Student: How can a small helical protein fit a surface where charged side chains crowd around aromatic and aliphatic ones? The target is a YdhG-like domain-containing protein from Archangiaceae.

Target sequence: MAARKTQAKKASAKKAPAKKTKASAPKKSGPEEVAEYLKQLEHPLKAEIEAVRELILGANRKIAERVKWNAPSFYYQQDLAAFHLRPRDCVHVVFVFPQGTMPADRFGFLEGDYKDRRMARFRSMAEIQEHKAGLVKLVNHWVRAIDQLSAA

Starting minibinder, 66 residues: SISREILRRMTLRELLALEAALVALYDAGLLDAEGVRFADDTYMNVQMEKDRRKEERERRREEGEQ

Predicted complex (target, then binder):
Amino acid sequence: MAARKTQAKKASAKKAPAKKTKASAPKKSGPEEVAEYLKQLEHPLKAEIEAVRELILGANRKIAERVKWNAPSFYYQQDLAAFHLRPRDCVHVVFVFPQGTMPADRFGFLEGDYKDRRMARFRSMAEIQEHKAGLVKLVNHWVRAIDQLSAA
Amino acid sequence: SISREILRRMTLRELLALEAALVALYDAGLLDAEGVRFADDTYMNVQMEKDRRKEERERRREEGEQ
Repeated sequence: MAARKTQAKKASAKKAPAKKTKASAPKKSGPEEVAEYLKQLEHPLKAEIEAVRELILGANRKIAERVKWNAPSFYYQQDLAAFHLRPRDCVHVVFVFPQGTMPADRFGFLEGDYKDRRMARFRSMAEIQEHKAGLVKLVNHWVRAIDQLSAA
Repeated sequence: SISREILRRMTLRELLALEAALVALYDAGLLDAEGVRFADDTYMNVQMEKDRRKEERERRREEGEQ
């Protein structure tokens, strides 16, 4: 049975437990969900996926992670990004931009012309390292845009 | 791609059938470059819609537990 992060209610434990099998197990934290997801992941570029994950989280302390959209994903108040793991020949990341926050800058790697999202496709560890600075700049630009939306 | 607005109108059965078809196409390697782009976008939209439906079910469950 999958463990849940949410702790059992603070109420005193009841002596007759059998019929309350629905008592919540602790709900897994976002990082715990992601770690379990990655432990089970079979992907040719798994090391590269983990490198991109670490770069996004390290770019700004406000960014948190969870499993959402059937993949490791990243958020701060709103969803920032998620991996798309069906492609096996690249690390595919979808970045999401709330209305009015789409940057003109592509940071050296953003692709696509959709209204509310852009994609990154990294094909090697070398390519990820080449774009490290751009990725960090993108995440921080995004966080600032979100903070501005919250202040408005 | 197939938009999230269209996906929202699908039954769960239709949505899951679409997802399975996309997975089969990825696994078979039959998509050309245009098809891969279509599948990439549509697959992500499917995941977003499945998540929206899961969150709605969890919200209803929490309201019933109050």

Tutor: In the starting design, helix 3 does much of the work. Its D40 and D41 pair with the target's R121 and R117, and D51 and E55 with target K68, while M44 and M48 cover a patch formed by target W69, H84 and V94. Helix 2 lies against target R86. All structures and binding changes here are computational predictions, not laboratory measurements.

Student: With that design as the baseline, what does N45Q/E63S do in the binder's helix 3?

Tutor: The variant ranks higher and becomes the baseline. N45 hydrogen-bonds to target R117, whereas the longer glutamine rests against it. Position 63 has no lasting contact either way. Elsewhere, binder R4 gains a salt bridge to target D116, though near the like charge of R117, and binder D41 trades a hydrogen bond to target Y114 for contact with M119. Neither substitution can be credited alone.

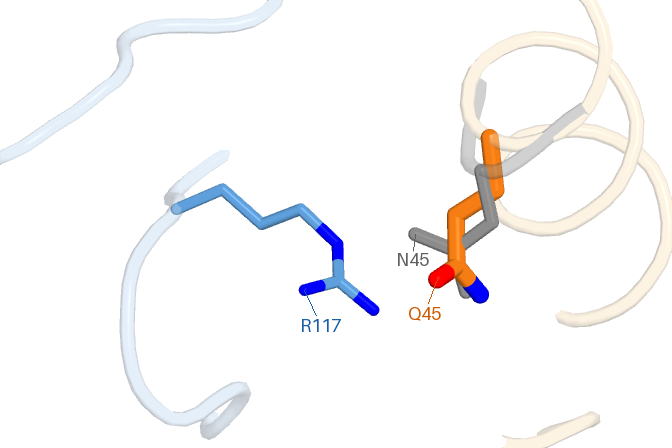
N45Q beside target R117, with the old binder laid onto the new pose, the old side chain gray, the new one orange and the target blue. Each close-up shows one of several predicted models, with close polar atoms joined by dashes; only those that persist from model to model count as bonds in the text.

Student: What about M44A/D51I, on the same helix?

Tutor: It ranks far worse. M44 lies against target H84 and V94, while D51 touches target W69 and pairs with K68. Alanine removes most of a nonpolar side chain and isoleucine removes a charge, so either could be costly. The variant cannot be placed reliably, leaving its contacts unknown.

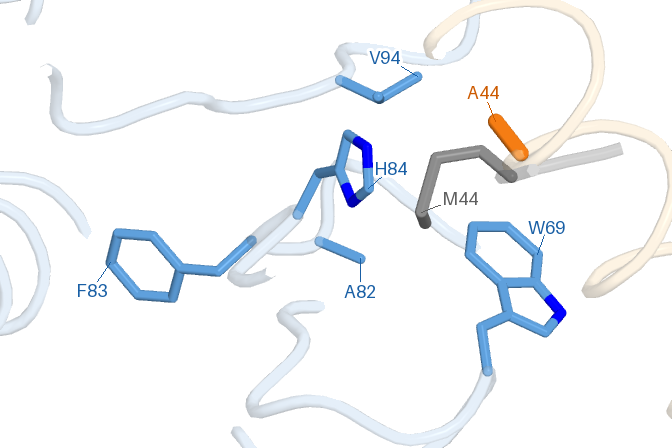
M44A laid onto the earlier pose, near target W69, H84 and V94.

Student: How does Y26R in helix 2 fare?

Tutor: It is expected to enhance affinity, and is carried forward. The tyrosine hydrogen-bonds to target H84 and leans on H84 and R86; arginine only grazes target P87 and D89. The binder shifts, bringing its S1 against target Y114 and its R37 against target R121. Binder D40 gains a backbone hydrogen bond with target H84 but loses its salt bridge to R121. The benefit may come from this repositioning more than from arginine's own contacts.

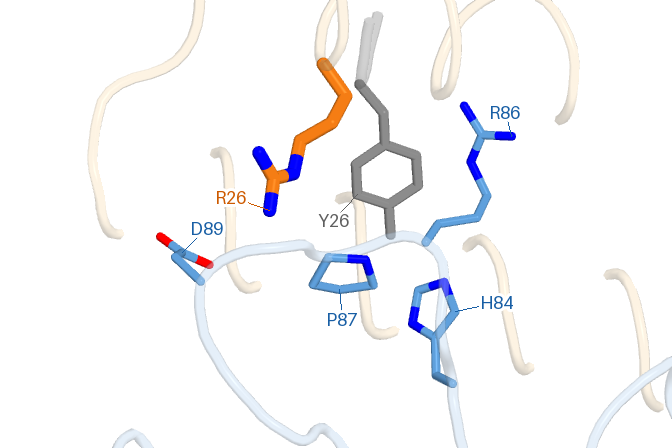
Y26R with target H84, R86, P87 and D89.

Student: And Q47M/E55W in helix 3?

Tutor: The modelled interface deteriorates sharply, with no dependable placement of the binder. In the baseline, Q47 just brushes target W69, and E55 forms a salt bridge with target K68. A bulky, neutral tryptophan cannot replace that charge pairing, which is a plausible cause, although the methionine may contribute.

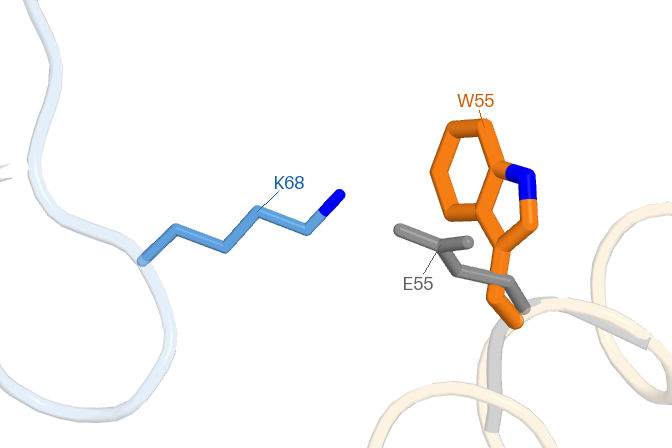
E55W laid onto the earlier pose, beside target K68.

Student: What happens with D41V/Q45N, which includes a return to the original asparagine?

Tutor: That variant ranks much lower. In this baseline, D41 hydrogen-bonds to target H92 and Y114 and pairs with R121. Valine preserves the packing against target Y114 and M119 but none of the polar bonds. N45 regains its hydrogen bond to target R117, while binder S1 and R37 lose their packing. Since asparagine is workable in the starting design, the missing carboxylate seems the likelier cause.

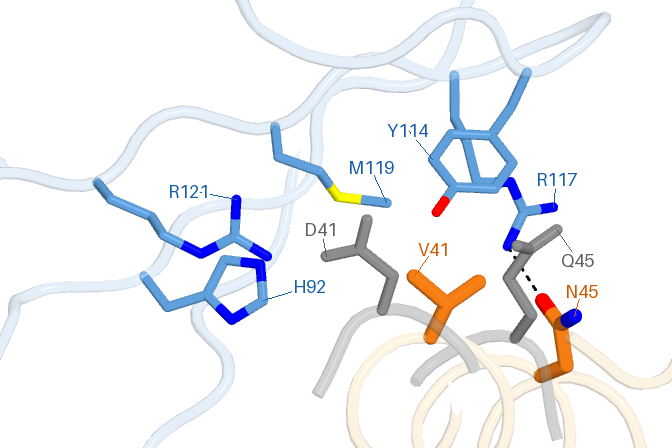
D41V/Q45N among target H92, Y114, R117, M119 and R121.

Student: What does M48W do by itself in helix 3?

Tutor: It is expected to reduce affinity greatly. Methionine fits against target W69, V94 and R117; tryptophan keeps the latter two but exchanges W69 for Y114. The binder moves, and its S1, V23 and R37 lose packing contacts. A rigid indole probably cannot settle where the flexible methionine does.

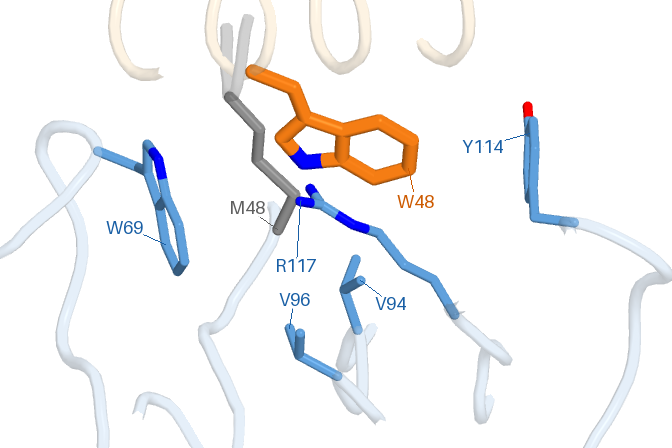
M48W with target W69, V94, V96, Y114 and R117.

Student: Suppose the tyrosine returns alongside a helix 3 substitution, as R26Y/V36R.

Tutor: The modelled interface improves, making this the new baseline. Y26 recovers its hydrogen bond to target H84 and nestles against H84, R86 and P87. Where V36 has no stable contact, arginine reaches target P87 and forms a salt bridge with D89. Binder D40 and D41 again pair with target R121 and R117. Because replacing Y26 helped earlier, R36 or the combination may explain the gain, but this variant does not separate them.

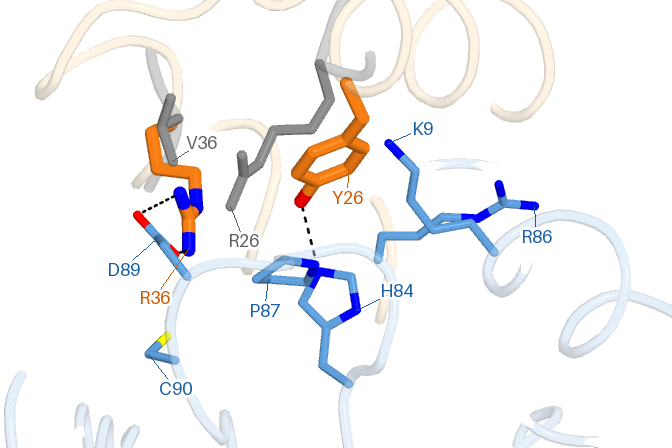
R26Y/V36R near target H84, R86, P87 and D89, with the old binder laid onto the new pose.

Student: Where does D41F/Y43A in helix 3 rank?

Tutor: Far lower than the baseline. D41 pairs with target R117 and touches Y114 and M119, while Y43 lies against target H84 and R86 and hydrogen-bonds to the latter. The variant's position is too uncertain to describe. Phenylalanine removes a charge and alanine removes both ring and hydroxyl, so either could be responsible.

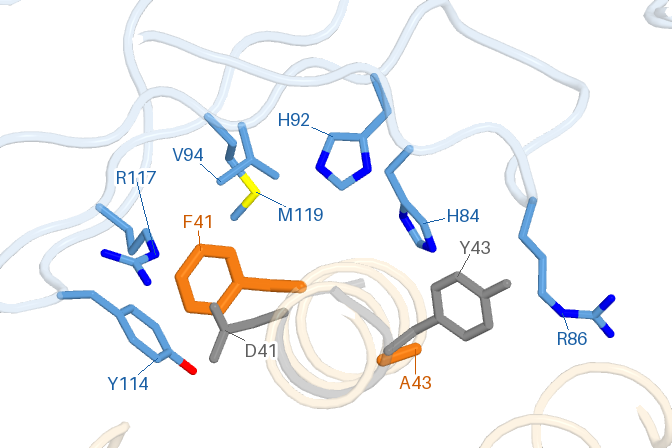
D41F/Y43A with target H84, R86, Y114, R117 and M119.

Student: And D40E, on the same helix?

Tutor: It ranks far worse. Aspartate sits against target H84 and H92 and pairs with R121. Glutamate keeps that salt bridge and the H92 contact, touches target P87 and makes a backbone hydrogen bond with H84. However, binder Y26 loses its hold on target H84, and binder R36 leaves target P87. The extra methylene seems to unsettle neighbouring contacts even though the charge is conserved.

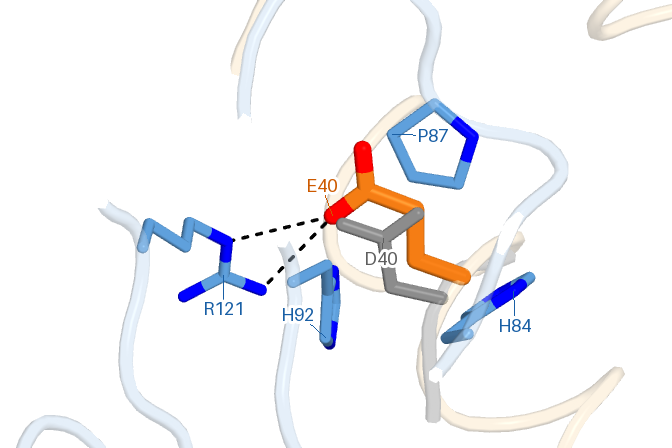
D40E among target H84, P87, H92 and R121.

Student: What about R61H, toward the end of helix 3?

Tutor: The ranking is essentially unchanged, and the baseline keeps R61. Arginine only skims target K22, and histidine makes no persistent contact, which suggests that this position contributes little to the interface.

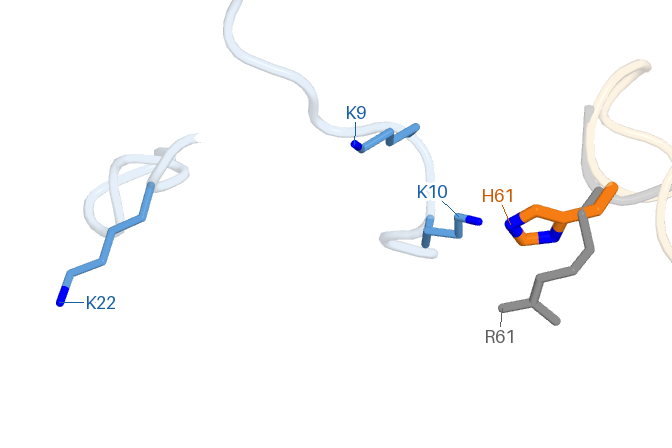
R61H with target K9, K10 and K22.

Student: How does R36Y compare?

Tutor: Predicted affinity falls steeply. Arginine's contact with target P87 and its salt bridge to D89 both disappear, and tyrosine finds no steady partner. As a lone substitution, this is direct evidence that the predictions value R36, probably for its reach and positive charge.

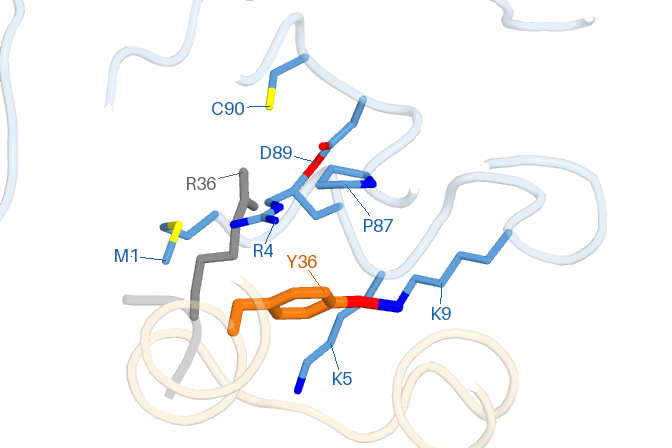
R36Y near target P87, D89 and C90.

Student: What comes of R4I/R36K, in helices 1 and 3?

Tutor: The modelled interface deteriorates badly. Isoleucine gives up binder R4's salt bridge to target D116, along with its closeness to the like-charged R117. Lysine, though positive, holds neither target D89 nor P87. Binder Y26, Q45 and Q47 also lose contacts. Arginine's longer side chain and broad guanidinium group may matter at 36, but the loss at position 4 could share the blame.

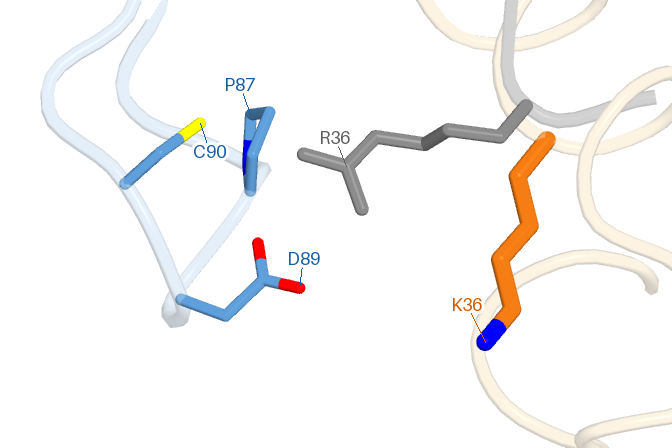
R36K beside target P87, D89 and C90.

Student: And R37G/D51N, both in helix 3?

Tutor: It ranks about level, so the baseline stands. Position 37 makes only glancing contact with target Y114 and R121 as either residue. N51 rests against target K68 and W69 just as D51 does. In this baseline D51 no longer forms a salt bridge with that lysine, which may be why a neutral residue of similar shape serves as well.

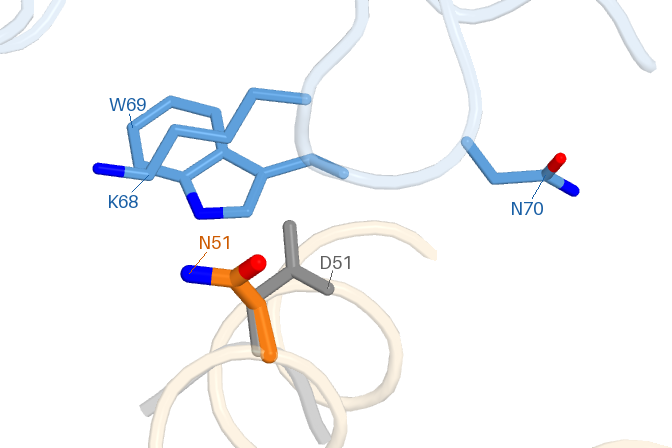
D51N with target K68, W69 and N70.

Student: What is the prediction for R36W?

Tutor: It is expected to reduce affinity substantially. Tryptophan loses arginine's contacts with target P87 and D89 and establishes no lasting ones of its own. Binder Y26, D41 and Q47 also part from target P87, M119 and N70, respectively. As with tyrosine, aromatic bulk appears to be no substitute for the salt bridge.

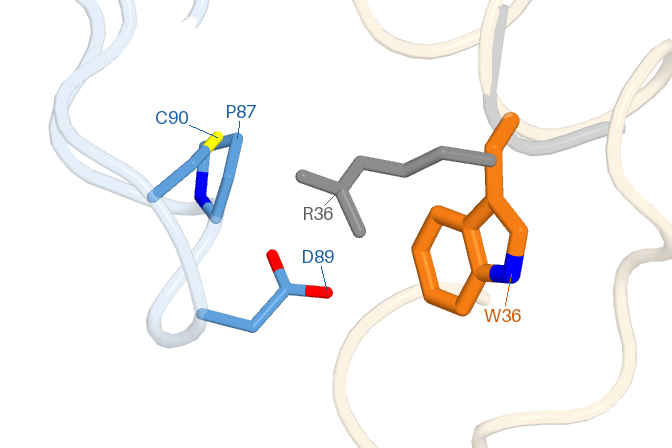
R36W next to target P87, D89 and C90.

Student: How about Y26K/D40M, spanning helices 2 and 3?

Tutor: This variant ranks much worse, and no trustworthy arrangement emerges. Both original residues touch target H84, with Y26 supplying a hydrogen bond to it and D40 a salt bridge to target R121. Position 26 has accepted a positive residue before, so suspicion falls more on D40M, although that earlier baseline lacked R36.

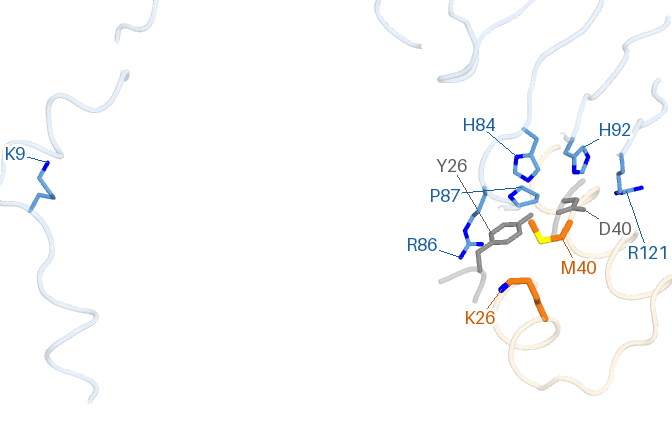
Y26K/D40M with target H84, R86, P87, H92 and R121.

Student: What does S1W/R37D do, at the binder's N terminus and in helix 3?

Tutor: It ranks lower. W1 keeps serine's contact with target Y114 and adds a hydrogen bond to it. D37 forms a salt bridge with target R121, which R37 only brushes. These look like gains, so the contacts do not explain the result.

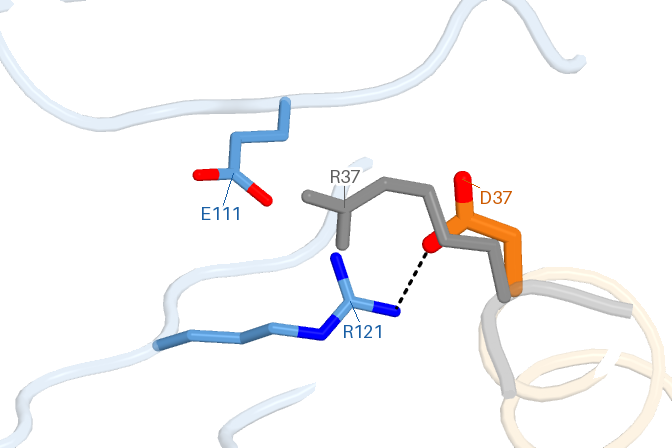
R37D with target E111 and R121.

Student: And V23T/E55D, in helices 2 and 3?

Tutor: The modelled interface deteriorates severely, leaving the binder's placement unresolved. V23 normally rests on target R86, and E55 pairs with target K68. Threonine puts a hydroxyl in place of a methyl group, and aspartate shortens the acid's reach. Either might account for the decline.

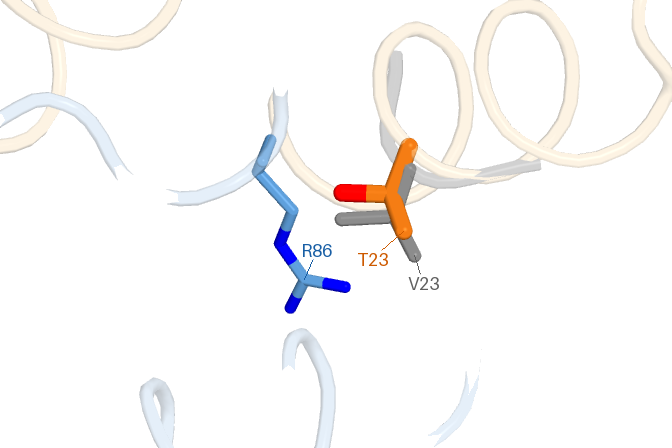
V23T laid onto the earlier pose, beside target R86.

Student: Which design ranks best overall?

Tutor: The one carrying V36R/N45Q/E63S, with tyrosine back at 26. It ranks far higher than the start, and its interface is predicted with confidence.

Final sequence: SISREILRRMTLRELLALEAALVALYDAGLLDAEGRRFADDTYMQVQMEKDRRKEERERRRESGEQ

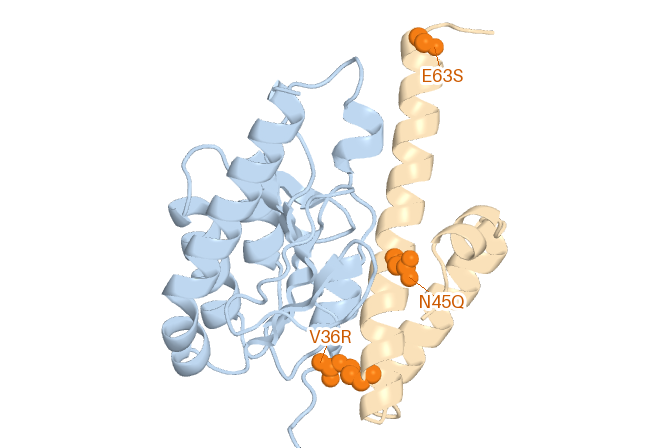
The whole final complex, with the target pale blue, the binder pale orange and side chains that differ from the start as orange spheres.

Student: So what does this target want from a binder?

Tutor: The predictions favor a snug nonpolar centre bordered by well-placed charges. Flexible methionines at binder positions 44 and 48 cover target H84, V94 and W69, with Q45 and Q47 alongside. Binder V23, Y26 and Y43 gather around target R86, although arginine at 26 is preferred in an earlier setting. Around that centre, binder D40, D41 and E55 meet target R121, R117 and K68, while binder R36 and R4 meet target D89 and D116.

Single substitutions give the clearest guidance: the predictions favor arginine over aromatics at 36, aspartate over glutamate at 40, and methionine over tryptophan at 48. Paired substitutions suggest, less firmly, keeping the acid at 41 and glutamate at 55, and avoiding alanine at 43 and 44. Histidine at 61 appears tolerated, as does glycine at 37 together with asparagine at 51. Avoid assuming that a matching charge or an added bond is enough, because side-chain length and shape seem to count as well in these models.